The target is the zinc uptake regulation protein from Alphaproteobacteria, in a sequence that may be only one of its domains.

Target sequence: MTVVLGMKSALPEPNHDHTRCVDEAIAVAVQVCRLNKSRFTRLRRQVLELIWTSHQPVGAYSVLELMNAEGEGNVAPMTVYRAIDFLIENGLVHRIASRNAYVGCNHPEAPHTGHFLICRDCGQVAEIEEQAISNALVAGAERAGFDGVSSMVEIEGRCRDCREATNG

Starting binder, a 79-residue minibinder: MNVRIPEYLLLKLIGKEKKVLVTVEVEDDPKVRMELELGPGSSLSPETRKRLKREMIEVTKVIIEVLKRMEEAEKAKNN

The predicted pose of the binder on its target:
Amino acid sequence: MTVVLGMKSALPEPNHDHTRCVDEAIAVAVQVCRLNKSRFTRLRRQVLELIWTSHQPVGAYSVLELMNAEGEGNVAPMTVYRAIDFLIENGLVHRIASRNAYVGCNHPEAPHTGHFLICRDCGQVAEIEEQAISNALVAGAERAGFDGVSSMVEIEGRCRDCREATNG
Amino acid sequence: MNVRIPEYLLLKLIGKEKKVLVTVEVEDDPKVRMELELGPGSSLSPETRKRLKREMIEVTKVIIEVLKRMEEAEKAKNN
């Protein structure tokens, strides 16, 4: 039995204007950082823009290559990692551990479960908000003898669009 | 249901990160990967590892059931 990931409501629509999506993400980032009293520097903005432009989870090395191609070509890897850490701390970016990569957060003001659906074909990522998953993780960890547990769950499958494209 | 916890997971539990990486593969679909950050004072004895495997299998079953309900809800909406 094959389970199809229910990613429809969390993914961008097919005809989405991605340039506008990036602009909106940056505008939200400015507001989030203002509220957090964090400095949203030009470098941090550039990194966020590159992550959003990729449409798929993007690794730090890919961000570094793109920054060097667009600028003076002398950005240090640690500079990129620090910018990414800042973006994660402010809820603007999520780390996808299984891909060693990063995605922009569509709803940086919403509570984050750390539970992600990942399409193995197109790489799109959605955060899911199913309490039953969170409850099962906490209870299971406690039964196994762990307390104070925090968690991240990544579920890799095929999204509706990719499955329909294969059948079509 | 086939469940595997990769050996490299045990090495991370001994390290300074105090994390358990559990990978569960269900034949054909989906693949579930869980990272658990352990609280202070936690340790992973052979018996605790055995219990963790058992409990994470049960968690994965809940995840699969949730995914099935989500798929069924989408089909009902499109009926």
């Amino acid at each position: 039995m094959t389970v199809v990931l229910g990613m429809k409501s969390a993914l961008p629509e097919p005809n989405h204007d991605h340039t506008r999506c990036v602009d909106e993400a940056i505008a939200v980032a400015v507001q989030v950082c203002r509220l957090n009293k964090s400095r949203f520097t030009r470098l941090r903005r550039q990194v966020l823009e590159l992550i959003w432009t990729s449409h798929q989870p993007v690794g730090a090395y890919s961000v570094l290559e793109l920054m060097n191609a667009e600028g003076e070509g002398n950005v240090a890897p640690m500079t990129v990692y620090r910018a990414i850490d800042f973006l994660i701390e402010n809820g603007l970016v999520h780390r996808i551990a299984s891909r060693n990569a990063y995605v922009g957060c569509n709803h940086p003001e919403a509570p984050h479960t750390g539970h992600f659906l990942i399409c193995r074909d197109c790489g799109q990522v959605a955060e899911i908000e199913e309490q039953a998953i969170s409850n099962a993780l906490v209870a299971g960890a406690e039964r196994a003898g762990f307390d104070g547990v925090s968690s991240m769950v990544e579920i890799e499958g095929r999204c509706r669009d990719c499955r329909e494209a294969t059948n079509g | 249901m086939n469940v595997r916890i990769p050996e490299y997971l045990l090495l991370k539990l001994i390290g300074k990160e105090k994390k358990v990486l559990v990978t569960v593969e269900v034949e054909d679909d989906p693949k579930v990967r869980m990272e658990l950050e352990l609280g202070p004072g936690s340790s992973l004895s052979p018996e605790t590892r055995k219990r963790l495997k058992r409990e994470m299998i049960e968690v994965t079953k809940v995840i699969i059931e949730v995914l099935k309900r989500m798929e069924e809800a989408e089909k009902a909406k499109n009926n």

Every structure and effect described here is computed by a prediction model, not measured, and real binding may differ.

## Trial 1: E55K and E71K

Does the variant with E to K at position 55 and E to K at position 71 weaken or strengthen the association of the binder with the target, taking the starting design as the template?

It is predicted to weaken it greatly, so the template stays as it is. Both positions lie on the binder's helix 1. In the template, E55 forms a salt bridge with target R143 and rests against G140 and A144. K55 touches the same three residues without the salt bridge. E71 sits against target V4, whereas K71 comes close to R163, another positive charge. A likely reason is that lysine puts like charges together at both sites, though the pair doesn't show which substitution costs more.

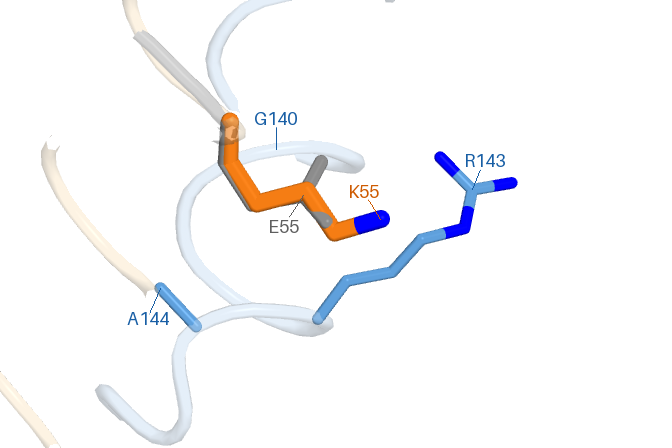
Close-up of E55K, with the old side chain in gray, the new one in orange and target residues G140, R143 and A144 in blue. Only one of the repeated predictions is pictured each time, with dashes for its possible hydrogen bonds; some don't hold up in repeat predictions, and the text doesn't count them.

## Trial 2: L44Y and I63D

What happens to binding of the target when the binder carries L to Y at position 44, in a loop, and I to D at position 63, on helix 1?

Binding probably deteriorates sharply, and the template is kept. L44 lies against target F146, and I63 fits between target I133 and I155. The model finds no dependable placement for the variant, so its new contacts can't be read. The acid at 63 is the likelier problem, since a charged side chain suits a greasy pocket poorly, but L44Y isn't tested alone.

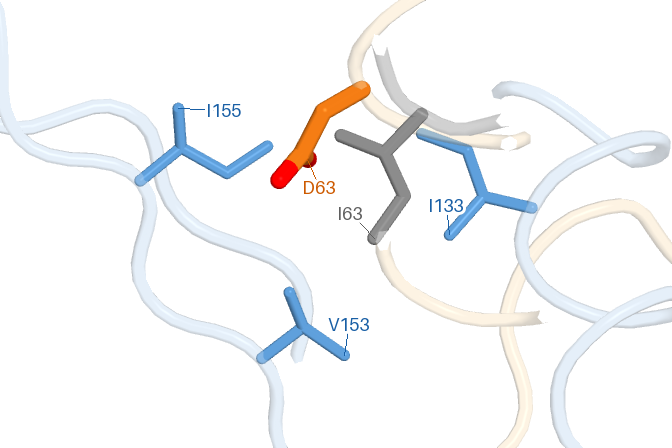
Close-up of I63D laid onto the earlier design's pose, with target residues I133, V153 and I155.

## Trial 3: L36K and E37D

Is binding to the target enhanced by the variant with L to K at position 36 and E to D at position 37, both on strand 3?

No, it is expected to be much diminished, and the template stands. L36 touches target V149, while E37 pairs backbone to backbone with S150. The variant has no trustworthy predicted pose, so the fate of these contacts is unknown. Swapping a greasy leucine for a charged lysine may be the costlier change, as E37D keeps the charge and shortens the side chain only slightly.

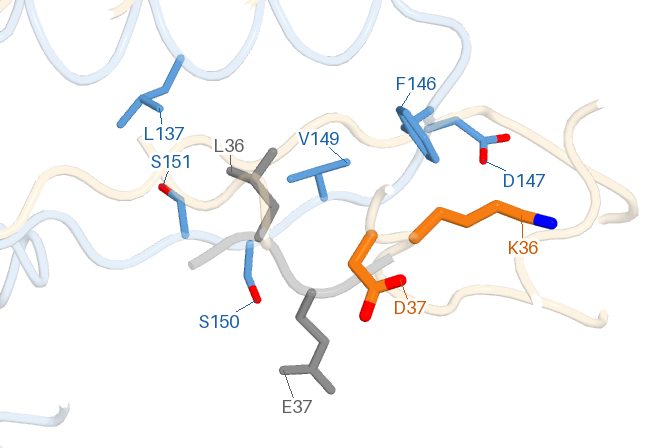
Close-up of L36K and E37D laid onto the earlier design's pose, with target residues L137, F146, D147, V149, S150 and S151.

## Trial 4: E35Y and E37K

Does the variant with E to Y at position 35 and E to K at position 37, both on strand 3, weaken or strengthen the association of the binder with the target?

It is predicted to strengthen it, and the variant becomes the new template. E35 pairs with target M152 through the backbone and rests against it. Y35 keeps both contacts, reaches A97 and E154 as well, and its side chain hydrogen-bonds to the backbone of S98. K37 loses the backbone pairing with S150 and only grazes that residue. The gain plausibly comes from tyrosine, which offers both an aromatic face and a polar group, though the two substitutions arrive together. R33 also gains a salt bridge with target E156.

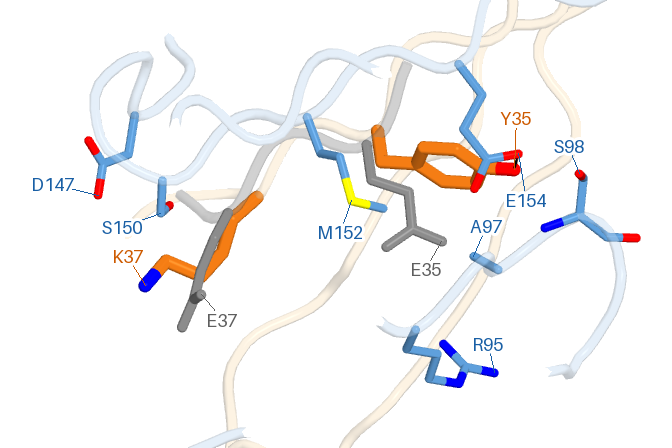
Close-up of E35Y and E37K, with target residues R95, A97, S98, D147, S150, M152 and E154.

## Trial 5: L36E and R51T

What happens to binding of the target when the binder carries L to E at position 36, on strand 3, and R to T at position 51, on helix 1?

Binding probably deteriorates badly, and the template is unchanged. In this template L36 only brushes target L137 and S151, while the R51 side chain hydrogen-bonds to the backbone of A144 and lies against that residue. No reliable pose emerges for the variant. Threonine is too short to reach as far as arginine, and glutamate brings charge to a greasy position; either could contribute.

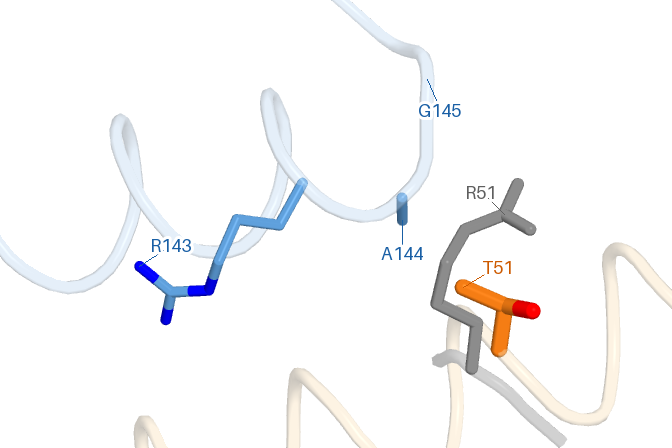
Close-up of R51T, with target residues R143, A144 and G145.

## Trial 6: D29H and V32K

Is binding to the target enhanced by the variant with D to H at position 29 and V to K at position 32, both on strand 3?

No, it is predicted to be greatly diminished, and the template remains. D29 touches target T2 and forms a salt bridge with R120. V32 sits against I155. The model can't place the variant with any certainty. Histidine lacks the negative charge that pairs with R120, and lysine is a poor match for isoleucine, so both changes are plausible culprits.

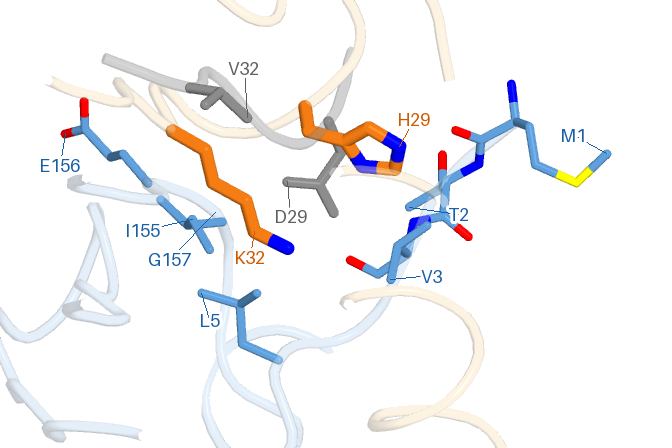
Close-up of D29H and V32K laid onto the earlier design's pose, with target residues M1, T2, V3, L5, I155, E156 and G157.

## Trial 7: V20I and R51N

Does the variant with V to I at position 20, on strand 2, and R to N at position 51, on helix 1, weaken or strengthen the association of the binder with the target?

It is expected to do neither, so the template is retained. V20 has no steady contact with the target, and I20 only skims F146. N51 still rests against A144 but gives up the hydrogen bond to its backbone. Elsewhere, binder E74 gains contacts with target G6 and K8, including a side-chain hydrogen bond to the K8 backbone. These may make up for the lost bond.

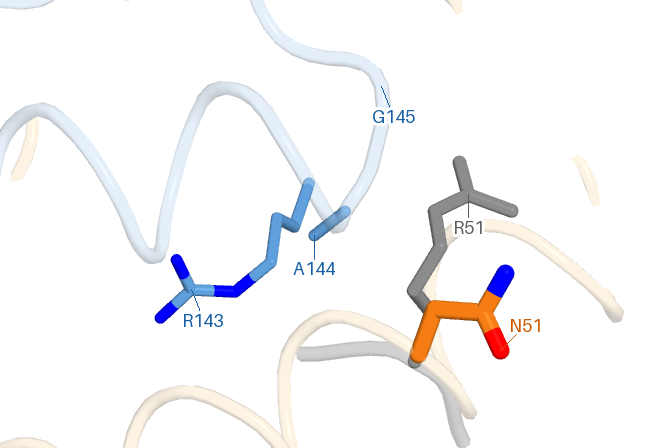
Close-up of R51N, with target residues R143, A144 and G145.

## Trial 8: I63M and L67F

What happens to binding of the target when the binder carries I to M at position 63 and L to F at position 67, both on helix 1?

Binding probably deteriorates severely, and the template holds. M63 keeps target I133 and adds L137 and V153, but loses I155. F67 swaps V3 and L5 for L117, I128, I133 and I155. The hydrogen bond from Y35 to the S98 backbone also disappears. The new contacts are as greasy as the old, so their number doesn't explain the result; the larger ring at 67 may simply fit badly.

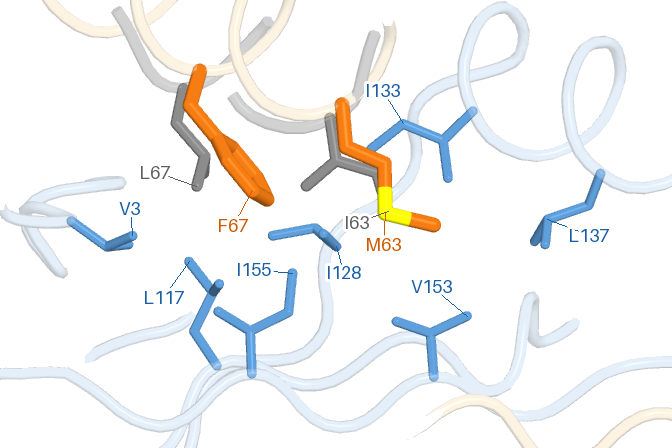
Close-up of L67F and I63M, with target residues V3, L117, I128, I133, L137, V153 and I155.

## Trial 9: V32I and E55F

Is binding to the target enhanced by the variant with V to I at position 32, on strand 3, and E to F at position 55, on helix 1?

No, it is predicted to be essentially unaltered, and the template stays. I32 keeps its contact with target I155. F55 loses the salt bridge with R143 but lies against L137, G140 and A141. Greasy contact may stand in for the lost charge pairing. Around them, P30 leaves V3 and M56 leaves G140, while E74 gains G6 and K8.

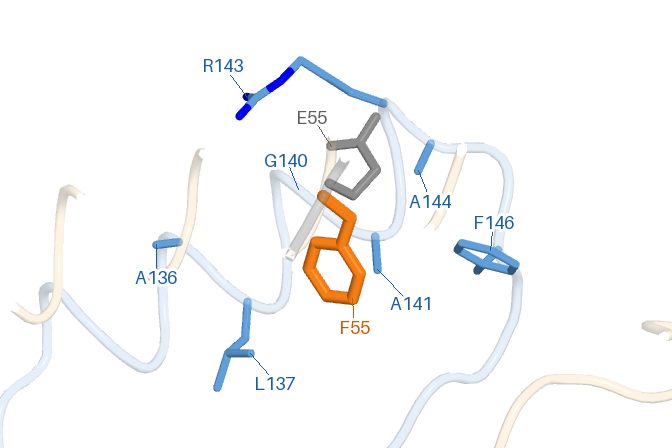
Close-up of E55F, with target residues A136, L137, G140, A141, R143, A144 and F146.

## Trial 10: L44M and V66D

Does the variant with L to M at position 44, in a loop, and V to D at position 66, on helix 1, weaken or strengthen the association of the binder with the target?

It is predicted to weaken it greatly, leaving the template in place. M44 keeps the contact with target F146. V66 touches E130 and I133; D66 loses I133 and sits beside E130, a residue of the same charge. That repulsion is a likely cause, and the preserved contact at 44 makes L44M a less obvious suspect.

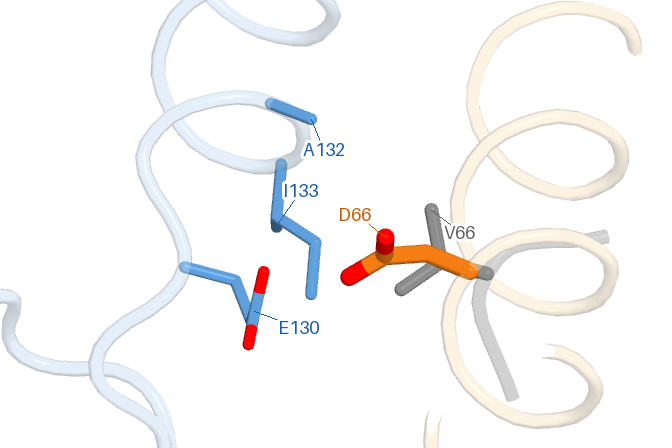
Close-up of V66D, with target residues E130, A132 and I133.

## Trial 11: I63L and E71K

What happens to binding of the target when the binder carries I to L at position 63 and E to K at position 71, both on helix 1?

Binding probably deteriorates markedly, and the template is kept. L63 still meets target I133 but no longer I155, although leucine is just as greasy as isoleucine. K71 loses the contact with V4 and finds no steady partner. The differently branched leucine may fit less well, but the two substitutions can't be separated here.

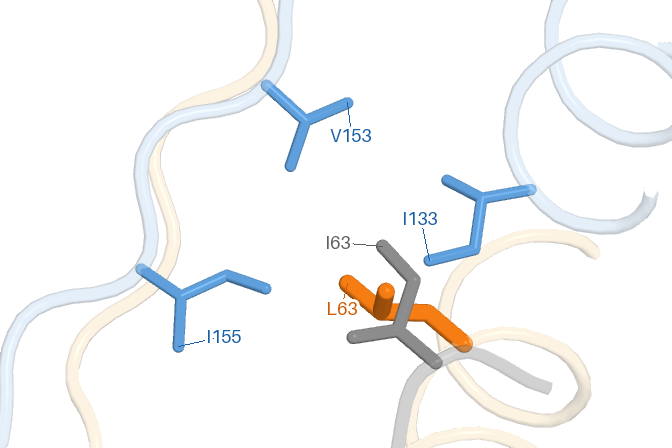
Close-up of I63L, with target residues I133, V153 and I155.

## Trial 12: V62W and E71M

Is binding to the target enhanced by the variant with V to W at position 62 and E to M at position 71, both on helix 1?

No, it is expected to be strongly diminished, and the template persists. W62 keeps target A136 and adds A132 and I133. M71 exchanges V4 for V3 and L5. Meanwhile I63 loses I155, V66 loses I133 and L67 loses L5. Tryptophan's bulk may push its neighbors out of place, so extra contact at one position needn't help the whole.

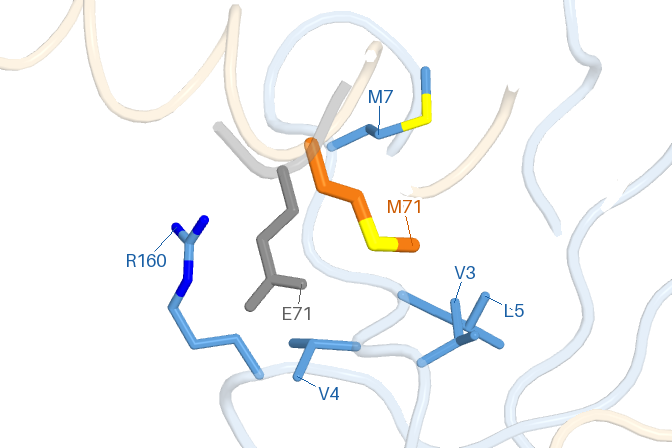
Close-up of E71M, with target residues V3, V4, L5, M7 and R160.

## Trial 13: P30I and T48R

Does the variant with P to I at position 30, on strand 3, and T to R at position 48, on helix 1, weaken or strengthen the association of the binder with the target?

It is predicted to strengthen it, and the variant becomes the new template. P30 rests against target V3 and I155; I30 touches these, L5, E156 and G157, but only lightly. T48 lies against F146, and R48 keeps that contact while its side chain hydrogen-bonds to the backbone of G145. Arginine's longer, polar side chain may account for some of the gain, though neither substitution is tested alone. The Y35 bond to the S98 backbone is lost.

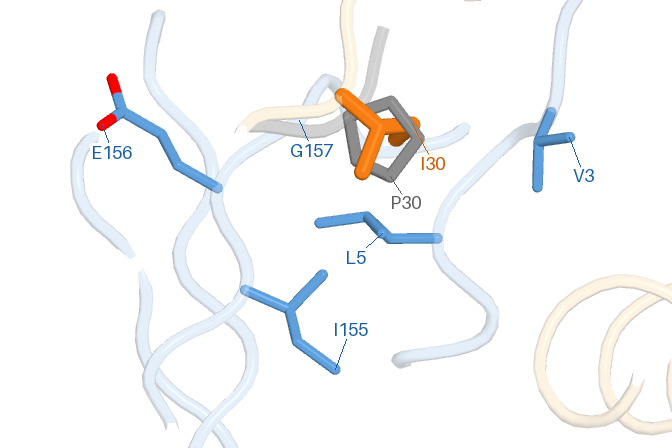
Close-up of P30I, with target residues V3, L5, I155, E156 and G157.

## Trial 14: R33L and E71W

What happens to binding of the target when the binder carries R to L at position 33, on strand 3, and E to W at position 71, on helix 1?

Binding probably stays level, so the template continues. L33 retains the backbone pairing with target E154 but loses S98 and the salt bridge with E156. W71 keeps V4 and adds R160. The broad aromatic contact may offset the missing charge pair.

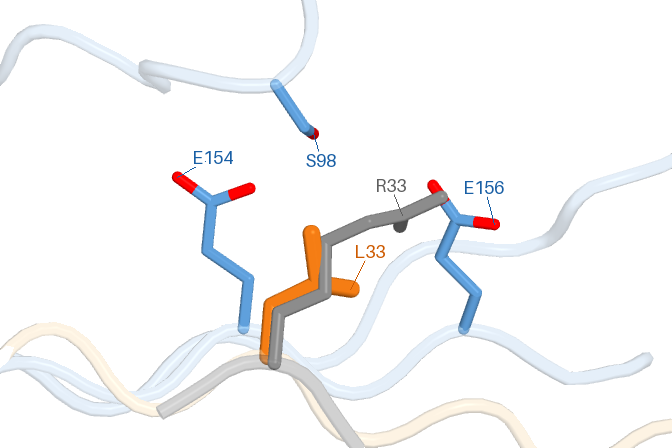
Close-up of R33L, with target residues S98, E154 and E156.

## Trial 15: K19V and I63V

Is binding to the target enhanced by the variant with K to V at position 19, on strand 2, and I to V at position 63, on helix 1?

No, it is predicted to be essentially unaltered, and the template is kept. Position 19 has no steady target contact before or after. V63 still meets both I133 and I155, as expected of a slightly smaller side chain with similar branching.

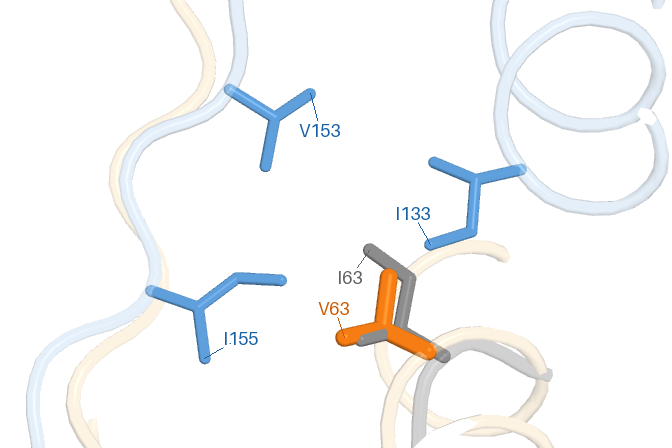
Close-up of I63V, with target residues I133, V153 and I155.

## Trial 16: R33H and I63F

Does the variant with R to H at position 33, on strand 3, and I to F at position 63, on helix 1, weaken or strengthen the association of the binder with the target?

It is expected to do neither, and the template stands. H33 keeps target S98 and the backbone pairing with E154, and has a hydrogen bond to E156 in place of the salt bridge. F63 holds I133 and I155 and adds L137 and V153. Both replacements preserve the local chemistry, polar at 33 and greasy at 63.

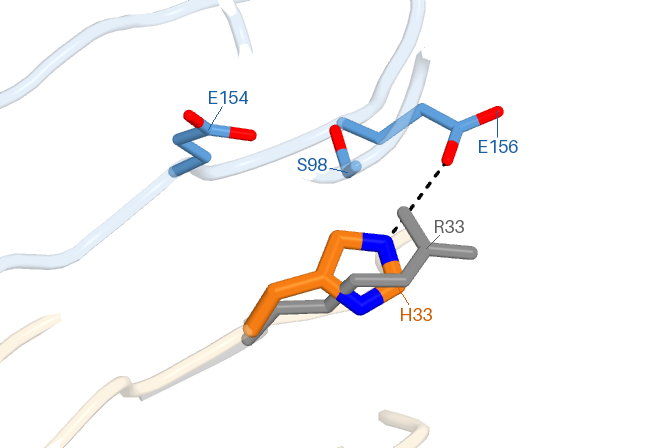
Close-up of R33H, with target residues S98, E154 and E156.

## Trial 17: L10T and M34F

What happens to binding of the target when the binder carries L to T at position 10, on strand 1, and M to F at position 34, on strand 3?

Binding probably improves, and the variant is carried forward. Position 10 has no steady target contact in either version. F34 meets the same residues as M34, L137 and V153. An aromatic ring may suit that greasy patch better, but the contacts alone don't settle it. Nearby, the D29 side chain gains a hydrogen bond to the V3 backbone.

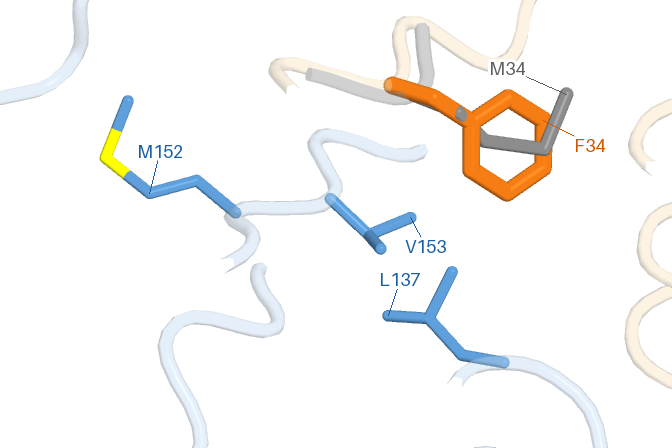
Close-up of M34F, with target residues L137, M152 and V153.

## The best design

The design from trial 17 is the overall best, predicted to bind far better than the start. It carries L10T, P30I, M34F, E35Y, E37K and T48R.

Final design: MNVRIPEYLTLKLIGKEKKVLVTVEVEDDIKVRFYLKLGPGSSLSPERRKRLKREMIEVTKVIIEVLKRMEEAEKAKNN

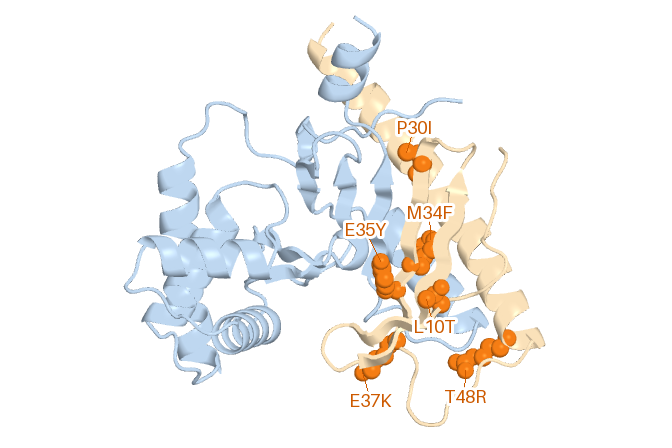
The whole final complex, with the target in pale blue, the binder in pale orange and the side chains that differ from the start as orange spheres.

## What this target wants from a binder

The predictions favor a binder whose strand 3 pairs with target residues 152 to 156 while helix 1 covers a greasy groove.

On the strand, position 35 favors tyrosine, and 34 a greasy side chain, perhaps phenylalanine. Position 32 accepts valine or isoleucine; lysine there fails alongside D29H. D29 is best kept acidic, facing target R120 and R163. Position 33 tolerates arginine, histidine or leucine. Charge at 36 accompanies a large loss twice, always with a second substitution.

On the helix, position 63 needs a greasy side chain that reaches both I133 and I155: isoleucine, valine and phenylalanine do so, while leucine and methionine lose I155 in variants that fare badly. V66 should stay uncharged beside E130, and bulk at 62 or 67 looks risky. Position 55 takes glutamate or phenylalanine, but lysine facing R143 is best avoided. Lysine at 71 appears in two poor variants, whereas tryptophan is tolerated. Arginine at 48 looks useful near G145 and F146, and 51 accepts arginine or asparagine.

Most of these substitutions are tried in pairs, so each lesson is a lead to test singly, not a settled rule.